# Designing a minibinder against an HNH endonuclease

The target was an HNH endonuclease from Planctomycetota.

Target sequence: MAKCDEGYLCDVCGQPVERLFESDLYLRYVIGMLDPEVLHTTPERHTKCNPALAQFIVHEKFTPVECVGDFDKRNLDAAFVHQREQLVTRGYERLRELARLDLPIVDYPLPEFRGKFAR

Starting binder sequence: GEEEVEEIIKEFKEKLKKIAGENYIFQLKPEKISGKLSFIVNVYIKKPGEEWIPLVDFKEASSLEEALEILEEAKEEAEEIVKSQ

Computed backbone of the complex, before any changes:
């Protein structure tokens, strides 16, 4: 894990987030949902502990997560769900790729989101 | 409370309809996250024949006041996008 390893406990289940591709925080970061300035102050959690987002990961190495209630993808526009699944799954693949790379955190996001929050 | 959130939802939906017609997705939901009350915000619009544009994408606001600021910024961005057609 990155510089924030001492605070890596999942804020939902209390267990360690041990791998980058298990991190909801970094998933949101690489797909352009979080400003890098807030990474060290935003609580960490497992991807599976945020089903509203994790439901969009469609990947052979990821056990599917079902979201129930208001954010269930079965209740959303089909074209939107398709676009969302493409984005979030690419983010998940990026996190798995990053585990094999030695990149600075600023370079973690998908190419289209690098510099999104730059001043 | 509940009634204040419902009124905000109603008012913001009307603003989005004026900007983008039926081409919007909007969610504002109070939710307890890590024992604290948070407000989940999603705002998307699209131009006809184009893909959905995320104006606000799973933003977690720590207060209703913060959520309102997020919504106002999203409205301004939506207006700019539609105007640039």
């Amino acid at each position: 894990m990155a510089k924030c390893d001492e605070g890596y406990l999942c804020d939902v289940c209390g267990q360690p987030v041990e791998r980058l591709f298990e991190s909801d925080l970094y998933l949101r970061y690489v797909i352009g949902m979080l400003d890098p300035e807030v990474l060290h102050t935003t609580p960490e959690r497992h991807t599976k502990c945020n089903p509203a987002l994790a439901q969009f990961i469609v990947h052979e190495k990821f056990t599917p997560v079902e979201c129930v209630g208001d954010f269930d993808k079965r209740n959303l526009d089909a074209a939107f769900v398709h676009q969302r699944e493409q984005l979030v799954t690419r983010g998940y693949e990026r996190l798995r790729e990053l585990a094999r790379l030695d990149l600075p955190i600023v370079d973690y996001p998908l190419p289209e989101f690098r510099g999104k929050f730059a001043r | 409370g509940e009634e204040e959130v419902e009124e905000i939802i109603k008012e913001f939906k009307e603003k989005l309809k004026k900007i983008a017609g039926e081409n919007y997705i909007f969610q504002l939901k109070p939710e307890k996250i890590s024992g604290k009350l948070s407000f989940i915000v999603n705002v998307y619009i699209k131009k006809p024949g184009e893909e959905w544009i995320p104006l606000v994408d799973f933003k977690e606001a720590s207060s209703l006041e913060e959520a309102l600021e997020i919504l106002e910024e999203a409205k301004e961005e939506a207006e700019e996008i539609v105007k640039s057609q």

All structures and effects on binding described here were computed, and none was measured.

## 1. p.Ile25His and p.Ile40Phe

The first candidate combined p.Ile25His and p.Ile40Phe, and it came out behind the starting design in the prediction. Binder Ile25, on strand 1, had rested against target Phe80, and binder Ile40, on strand 2, against target Phe71. The candidate could not be placed reliably on the target. A more polar histidine or a bulkier phenylalanine may have disturbed that hydrophobic packing. The starting design remained the reference, the best design so far and the base for further changes.

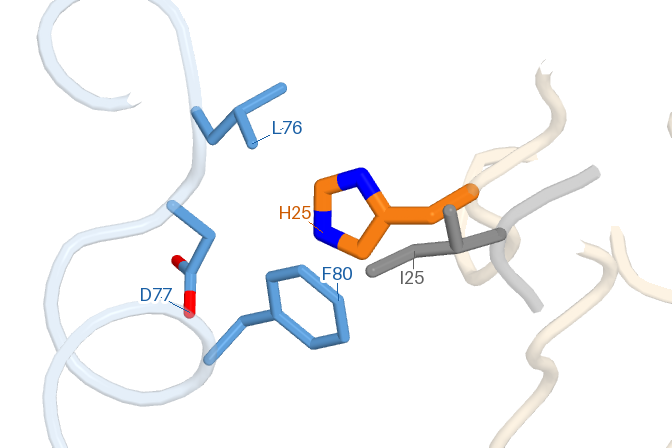
The p.Ile25His change, with the old side chain in gray, the new one in orange, and target Leu76, Asp77 and Phe80 in blue. Each close-up shows one of several predicted models, with close polar atoms joined by dashes; the text follows the consensus of the predictions, so the two can differ.

## 2. p.Pro54Val and p.Asp57Asn

Together, p.Pro54Val and p.Asp57Asn were predicted to be harmful and were dropped. Binder Pro54, on strand 3, had made no consistent contact, whereas loop residue Asp57 had touched target Met33 and formed a salt bridge with target Arg84. No dependable complex emerged. Asparagine resembles aspartate in shape but lacks its charge, so losing the bridge was a plausible cause, although replacing proline could also have altered the backbone.

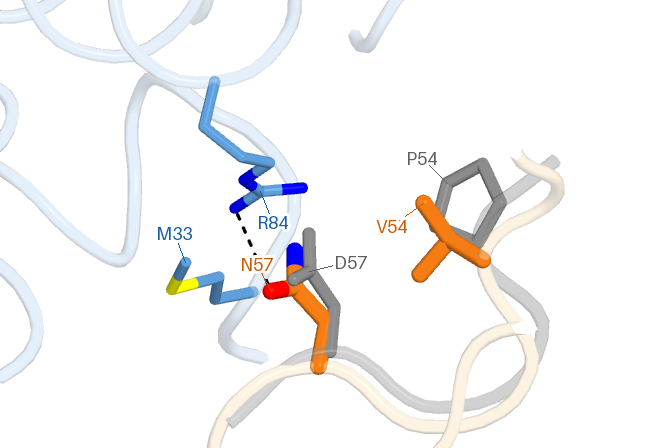
The p.Asp57Asn and p.Pro54Val changes, with target Met33 and Arg84.

## 3. p.Phe58Tyr

The change p.Phe58Tyr was predicted to be harmless, with no real gain, so the reference kept phenylalanine. From its binder loop, Phe58 had packed against target Ala52, Leu53 and Arg84. Tyrosine instead lay against target Arg28 and Met33 and hydrogen-bonded to Asn50. A ring with an added hydroxyl apparently found different contacts of similar worth.

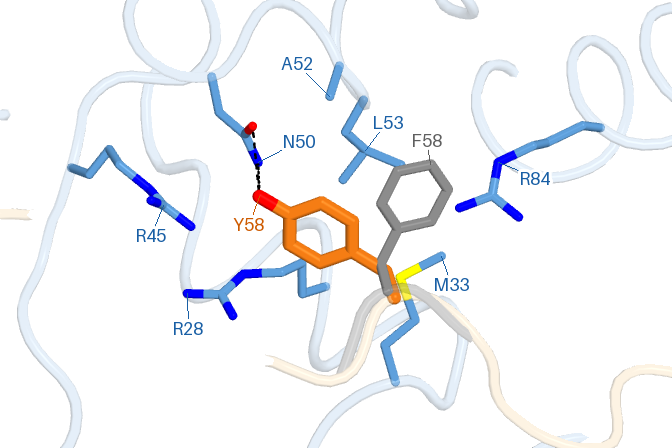
The p.Phe58Tyr change, with target Arg28, Met33, Asn50, Ala52, Leu53 and Arg84.

## 4. p.Phe58Asp

With p.Phe58Asp, the candidate was less likely to bind, by the model, and was set aside. It had no trustworthy bound arrangement to inspect. The binder's ring had covered target Ala52 and Leu53, and a small charged group probably suited that nonpolar patch poorly, even with target Arg84 nearby.

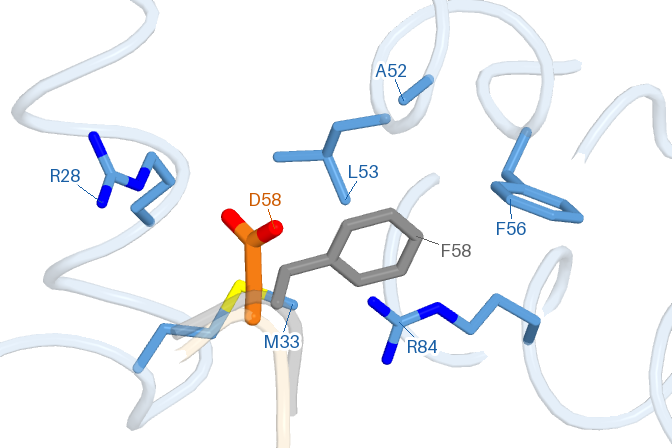
The p.Phe58Asp change, with target Ala52, Leu53, Phe56 and Arg84.

## 5. p.Ile25Val and p.Ser34Glu

Pairing p.Ile25Val with p.Ser34Glu gave a candidate that was inferior by the score, and the reference stood. Binder Ile25 had met target Phe80, and binder loop residue Ser34 had hydrogen-bonded to target Asp11. The new placement was too uncertain to show contacts. Glutamate could have been repelled by that aspartate, and valine offered less surface for packing, but the effects were not separated.

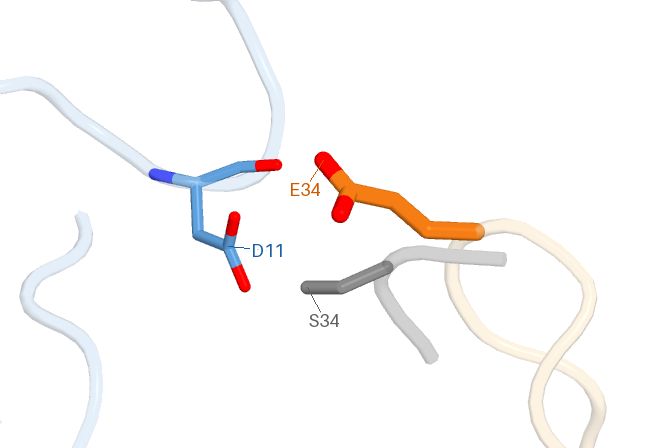
The p.Ser34Glu change, laid onto the earlier design's pose, with target Asp11.

## 6. p.Ile9Lys and p.Lys29Ile

The candidate carrying p.Ile9Lys and p.Lys29Ile came out far ahead in the prediction and became the reference. On binder helix 1, Ile9 had made no lasting contact, and its replacement only grazed target Asp70. On strand 1, Lys29 had lain against target Asp70 and Phe71, while isoleucine just brushed target Ala52 and Phe71.

More happened elsewhere. Binder Glu31 gained a salt bridge to target Arg45, binder Ile33 met target Asp11, and binder Asn42 reached target Phe71. Binder Ile40 left that ring, and binder Tyr44 lost its hydrogen bond to target Arg84. The faint contacts of the new side chains did not explain so large a gain, which may have come from the interface settling differently. Neither change could be credited alone.

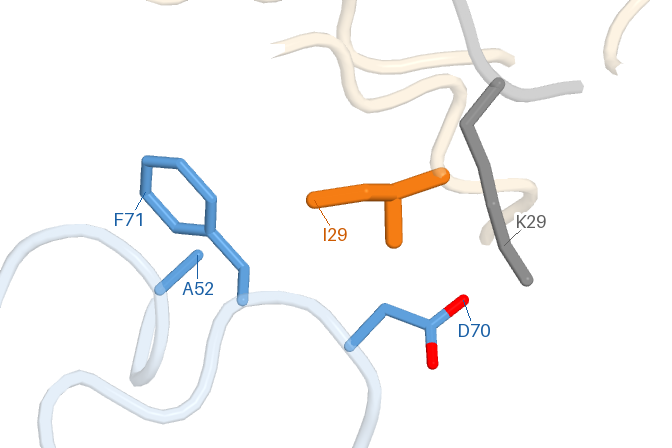
The p.Lys29Ile change, with target Ala52, Asp70 and Phe71.

## 7. p.Ile33Arg and p.Tyr44Phe

The combination of p.Ile33Arg and p.Tyr44Phe was expected to enhance affinity, and both were carried forward. On binder strand 1, Ile33 had simply touched target Asp11. Arginine kept that contact and added a salt bridge to it, packing against target Arg45 and a hydrogen bond to the backbone of target Pro43. It also brought its positive charge near target Arg28 and Arg45, a possible cost. Next door, binder Ser34 gained a backbone hydrogen bond to target Asp11.

On binder strand 2, Tyr44 had contacted target Phe71 and Phe80, while phenylalanine contacted Phe80 and Arg84. The new polar network, the repacked ring or both could have supplied the gain.

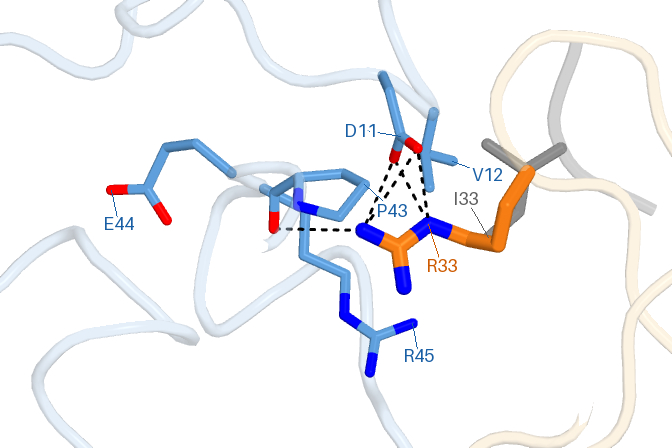
The p.Ile33Arg change, with target Asp11, Pro43 and Arg45.

## 8. p.Phe58Ile

On its own, p.Phe58Ile was predicted to be very harmful, and it was not kept. In this reference, binder Phe58 spanned target Met33, Ala52, Leu53 and Phe71, but isoleucine reached only Ala52 and Leu53. Binder Ser34 also lost its backbone hydrogen bond to target Asp11, and binder Phe44 its contact with target Arg84. Since tyrosine had been tolerated and aspartate had not, the site seemed to need a broad aromatic ring, with hydrophobicity alone falling short.

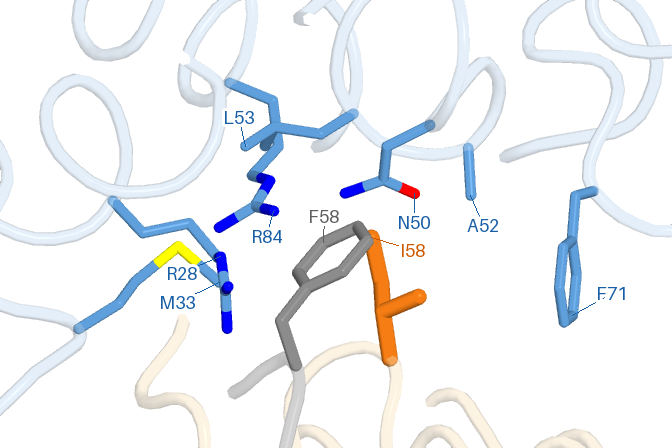
The p.Phe58Ile change, with target Met33, Ala52, Leu53 and Phe71.

## 9. p.Arg33His and p.Asn42Met

Introducing p.Arg33His and p.Asn42Met left the candidate far behind in the prediction, so both were discarded. Binder His33 still touched target Asp11 and hydrogen-bonded to it, but lacked arginine's salt bridge and its reach to target Pro43 and Arg45. On binder strand 2, Met42 packed against target Phe71, which asparagine had only skimmed in the reference. The shorter, mostly neutral histidine was a reasonable suspect, though methionine may have contributed.

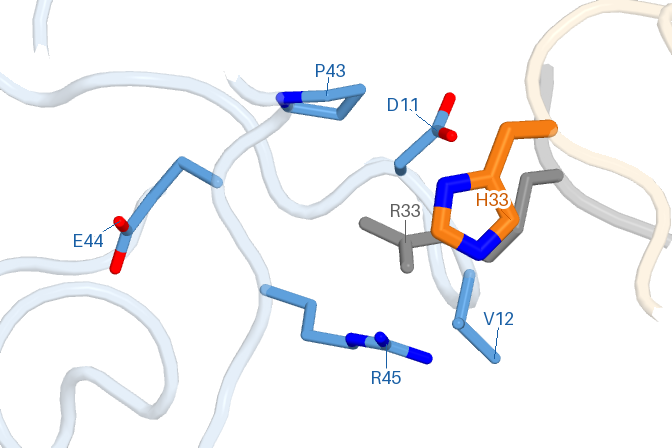
The p.Arg33His change, with target Asp11, Pro43 and Arg45.

## 10. p.Phe44Val

The single change p.Phe44Val was expected to reduce affinity sharply, and the reference stayed. Valine retained contact with target Phe80 but no longer reached target Arg84. Binder Ile29 and Ile40 picked up contacts with target Asp70 and Phe71, respectively, while binder Ser34 lost its backbone hydrogen bond to target Asp11. The packing gained elsewhere apparently could not replace a large ring here.

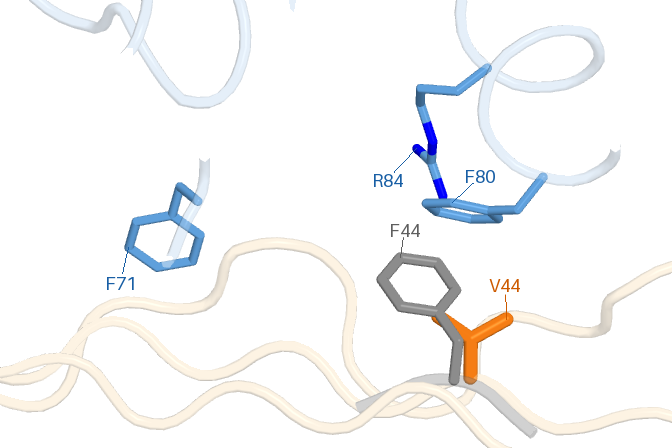
The p.Phe44Val change, with target Phe71, Phe80 and Arg84.

## 11. p.Asp57Lys

By the model, p.Asp57Lys made the candidate much less likely to bind, and it was rejected. Binder Asp57 had rested on target Met33 and paired with target Arg84, whereas the lysine version found no convincing position on the target. Reversing the charge probably turned attraction into repulsion. The earlier candidate containing asparagine was also consistent with a need for an acid here.

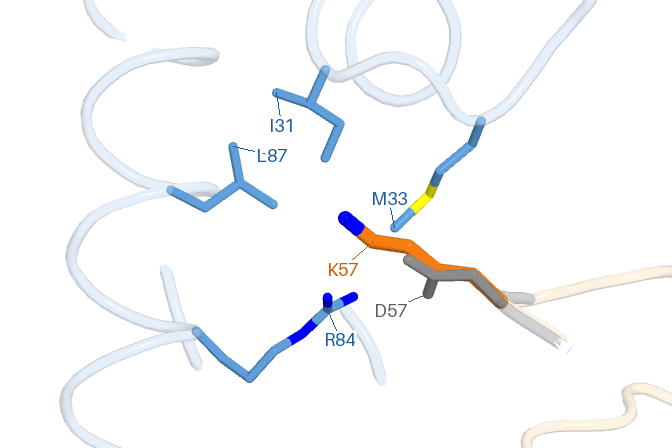
The p.Asp57Lys change, laid onto the earlier design's pose, with target Ile31, Met33, Arg84 and Leu87.

## 12. p.Gln27Gly

The p.Gln27Gly candidate was superior by the score and took over as the reference. Gln27, on binder strand 1, had packed against target Phe71, which glycine hardly reached. Elsewhere, binder Lys13 gained a salt bridge to target Asp70 and binder Glu51 a hydrogen bond to target Gln83, although binder Glu6 came near the like charge of target Asp70. Removing the side chain may have made room for helix 1 to approach the target, repaying the local loss of contact.

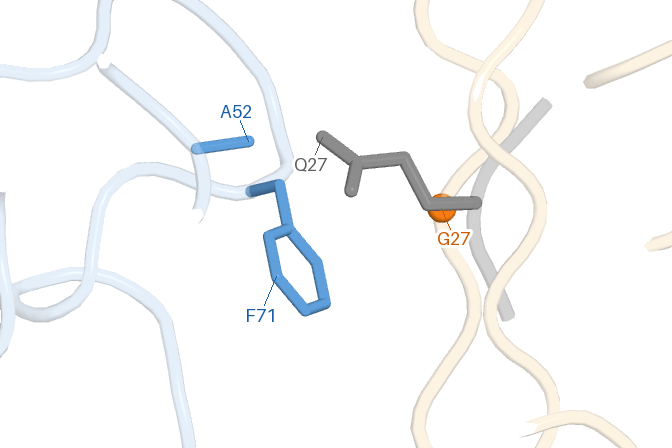
The p.Gln27Gly change, with target Ala52 and Phe71.

## 13. p.Glu31Arg and p.Glu60Gly

The pair p.Glu31Arg and p.Glu60Gly was predicted to be severely harmful and went no further. Binder Glu31, on strand 1, and Glu60, on strand 4, had both formed salt bridges with target Arg45. Afterward, the binding geometry was unresolved. Reversing one charge and deleting the other likely left that arginine facing repulsion, and glycine may also have loosened its strand.

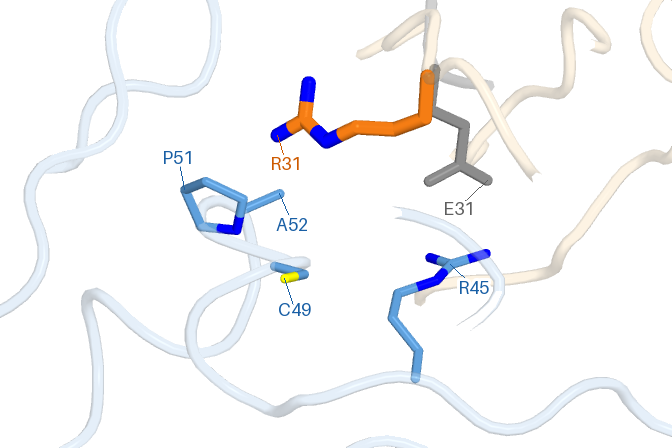
The p.Glu31Arg change, with target Arg45, Cys49, Pro51 and Ala52.

## 14. p.Lys13Ala and p.Asn42Trp

With p.Lys13Ala and p.Asn42Trp, the candidate was markedly inferior by the score, and neither was retained. Alanine on binder helix 1 gave up the salt bridge to target Asp70. Tryptophan spread across target Phe56, Phe71 and Phe80, where asparagine had met only Phe71. Target Gln83 gained a hydrogen bond from the backbone of binder Trp52 and lost the one from binder Glu51. Wider aromatic contact did not rescue the pair, perhaps because the lost bridge mattered more or because the bulky ring strained the fit.

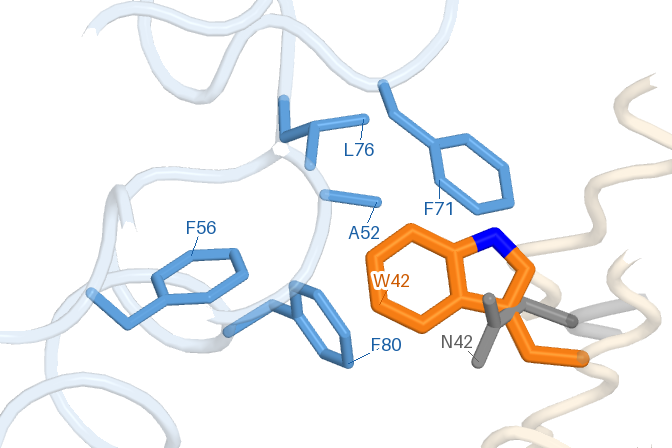
The p.Asn42Trp change, with target Phe56, Phe71 and Phe80.

## 15. p.Lys9Tyr and p.Arg33His

Combining p.Lys9Tyr with p.Arg33His was expected to reduce affinity, so the reference held. Binder Lys9 by then formed a salt bridge with target Asp70, which tyrosine replaced with packing and a hydrogen bond. Binder His33 lay against target Pro43 and Arg45, hydrogen-bonding to the latter, but lost target Asp11. The bond between the backbones of binder Ser34 and target Asp11 also disappeared. Each change removed a positive charge beside a target acid, so either could have accounted for the decline.

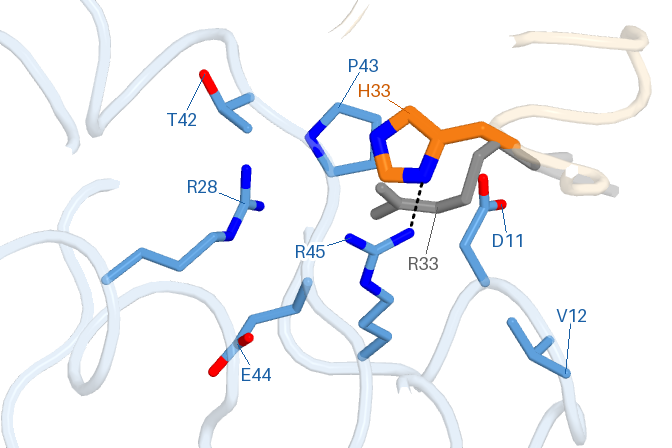
The p.Arg33His change, with target Asp11, Arg28, Pro43 and Arg45.

## 16. p.Glu31Gln and p.Glu51Gln

The candidate with p.Glu31Gln and p.Glu51Gln came out about level in the prediction and did not replace the reference. Binder Gln31 traded the salt bridge to target Arg45 for a hydrogen bond, touched target Val12 and bonded to the backbone of target Cys49. In its binder loop, Gln51 preserved the hydrogen bond to target Gln83. Binder Arg33 gained a bond to the backbone of target Glu44, while binder Ser34 lost a backbone bond to target Asp11. Neither charge seemed essential when an amide could supply hydrogen bonds.

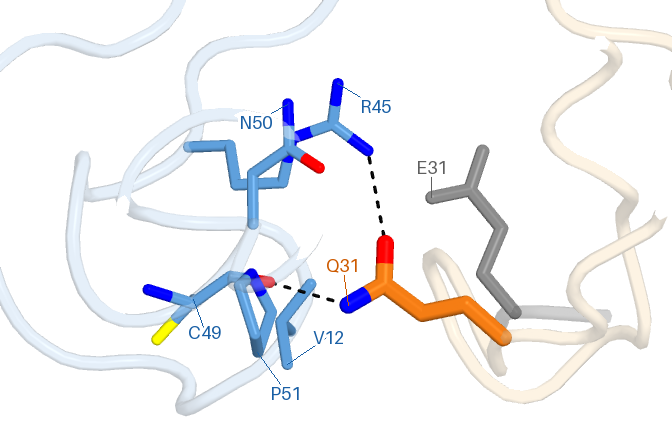
The p.Glu31Gln change, with target Val12, Arg45 and Cys49.

## 17. p.Ile25Phe and p.Glu51Ser

After p.Ile25Phe and p.Glu51Ser, the candidate was far less likely to bind, by the model, and was not adopted. Binder Ile25 had contacted target Phe71 and Phe80, whereas phenylalanine lay against Leu76, Asp77 and Phe80. The short binder Ser51 lost the bond to target Gln83. Binder Ile29 also left target Phe71, binder Trp52 lost its hydrogen bond to target Asp77, and the backbone pairing of binder Ser34 with target Asp11 broke. The larger ring may have displaced the binder, but its effect could not be separated from that of serine.

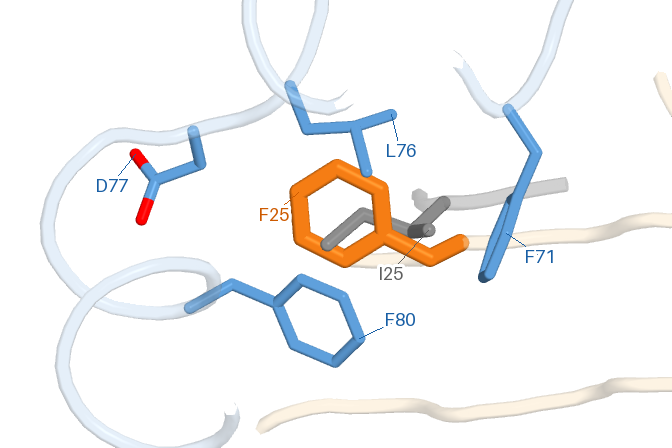
The p.Ile25Phe change, with target Phe71, Leu76, Asp77 and Phe80.

## The resulting design and what this target wants

Candidate 12 was the best overall, far ahead of the start in the prediction and with a confidently modelled interface. It carried p.Ile9Lys, p.Gln27Gly, p.Lys29Ile, p.Ile33Arg and p.Tyr44Phe.

Final binder sequence: GEEEVEEIKKEFKEKLKKIAGENYIFGLIPEKRSGKLSFIVNVFIKKPGEEWIPLVDFKEASSLEEALEILEEAKEEAEEIVKSQ

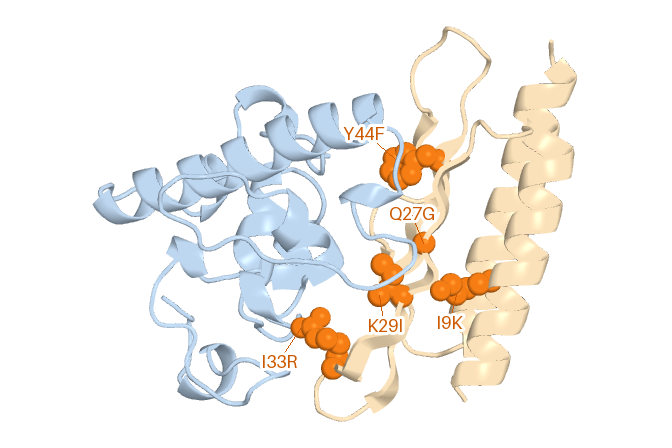
The whole final complex, with the target in pale blue, the binder in pale orange and the side chains that differ from the start as orange spheres.

The predictions favored a nonpolar center over target Ala52, Leu53, Phe71 and Phe80. Single changes supported aromatic rings at binder positions 44 and 58 and glycine over glutamine at 27. Binder Ile25, Ile29, Asn42 and Trp52 completed the packing, though their individual worth was not isolated.

Around that center, the predictions favored complementary charges: binder Asp57 for target Arg84, binder Arg33 for target Asp11, binder Lys9 and Lys13 for target Asp70, and binder Glu31 and Glu60 for target Arg45. Of these, only position 57 was tested alone. Binder Ser34 and Glu51 added hydrogen bonds, and glutamines at 31 and 51 were tolerated together.

The clearest things to avoid in the binder, by the model, were smaller nonaromatic residues at 44 or 58 and a positive charge at 57. Paired changes also cautioned against histidine at 33, bulkier residues at 42, replacing Ile25, and removing both acidic partners of target Arg45.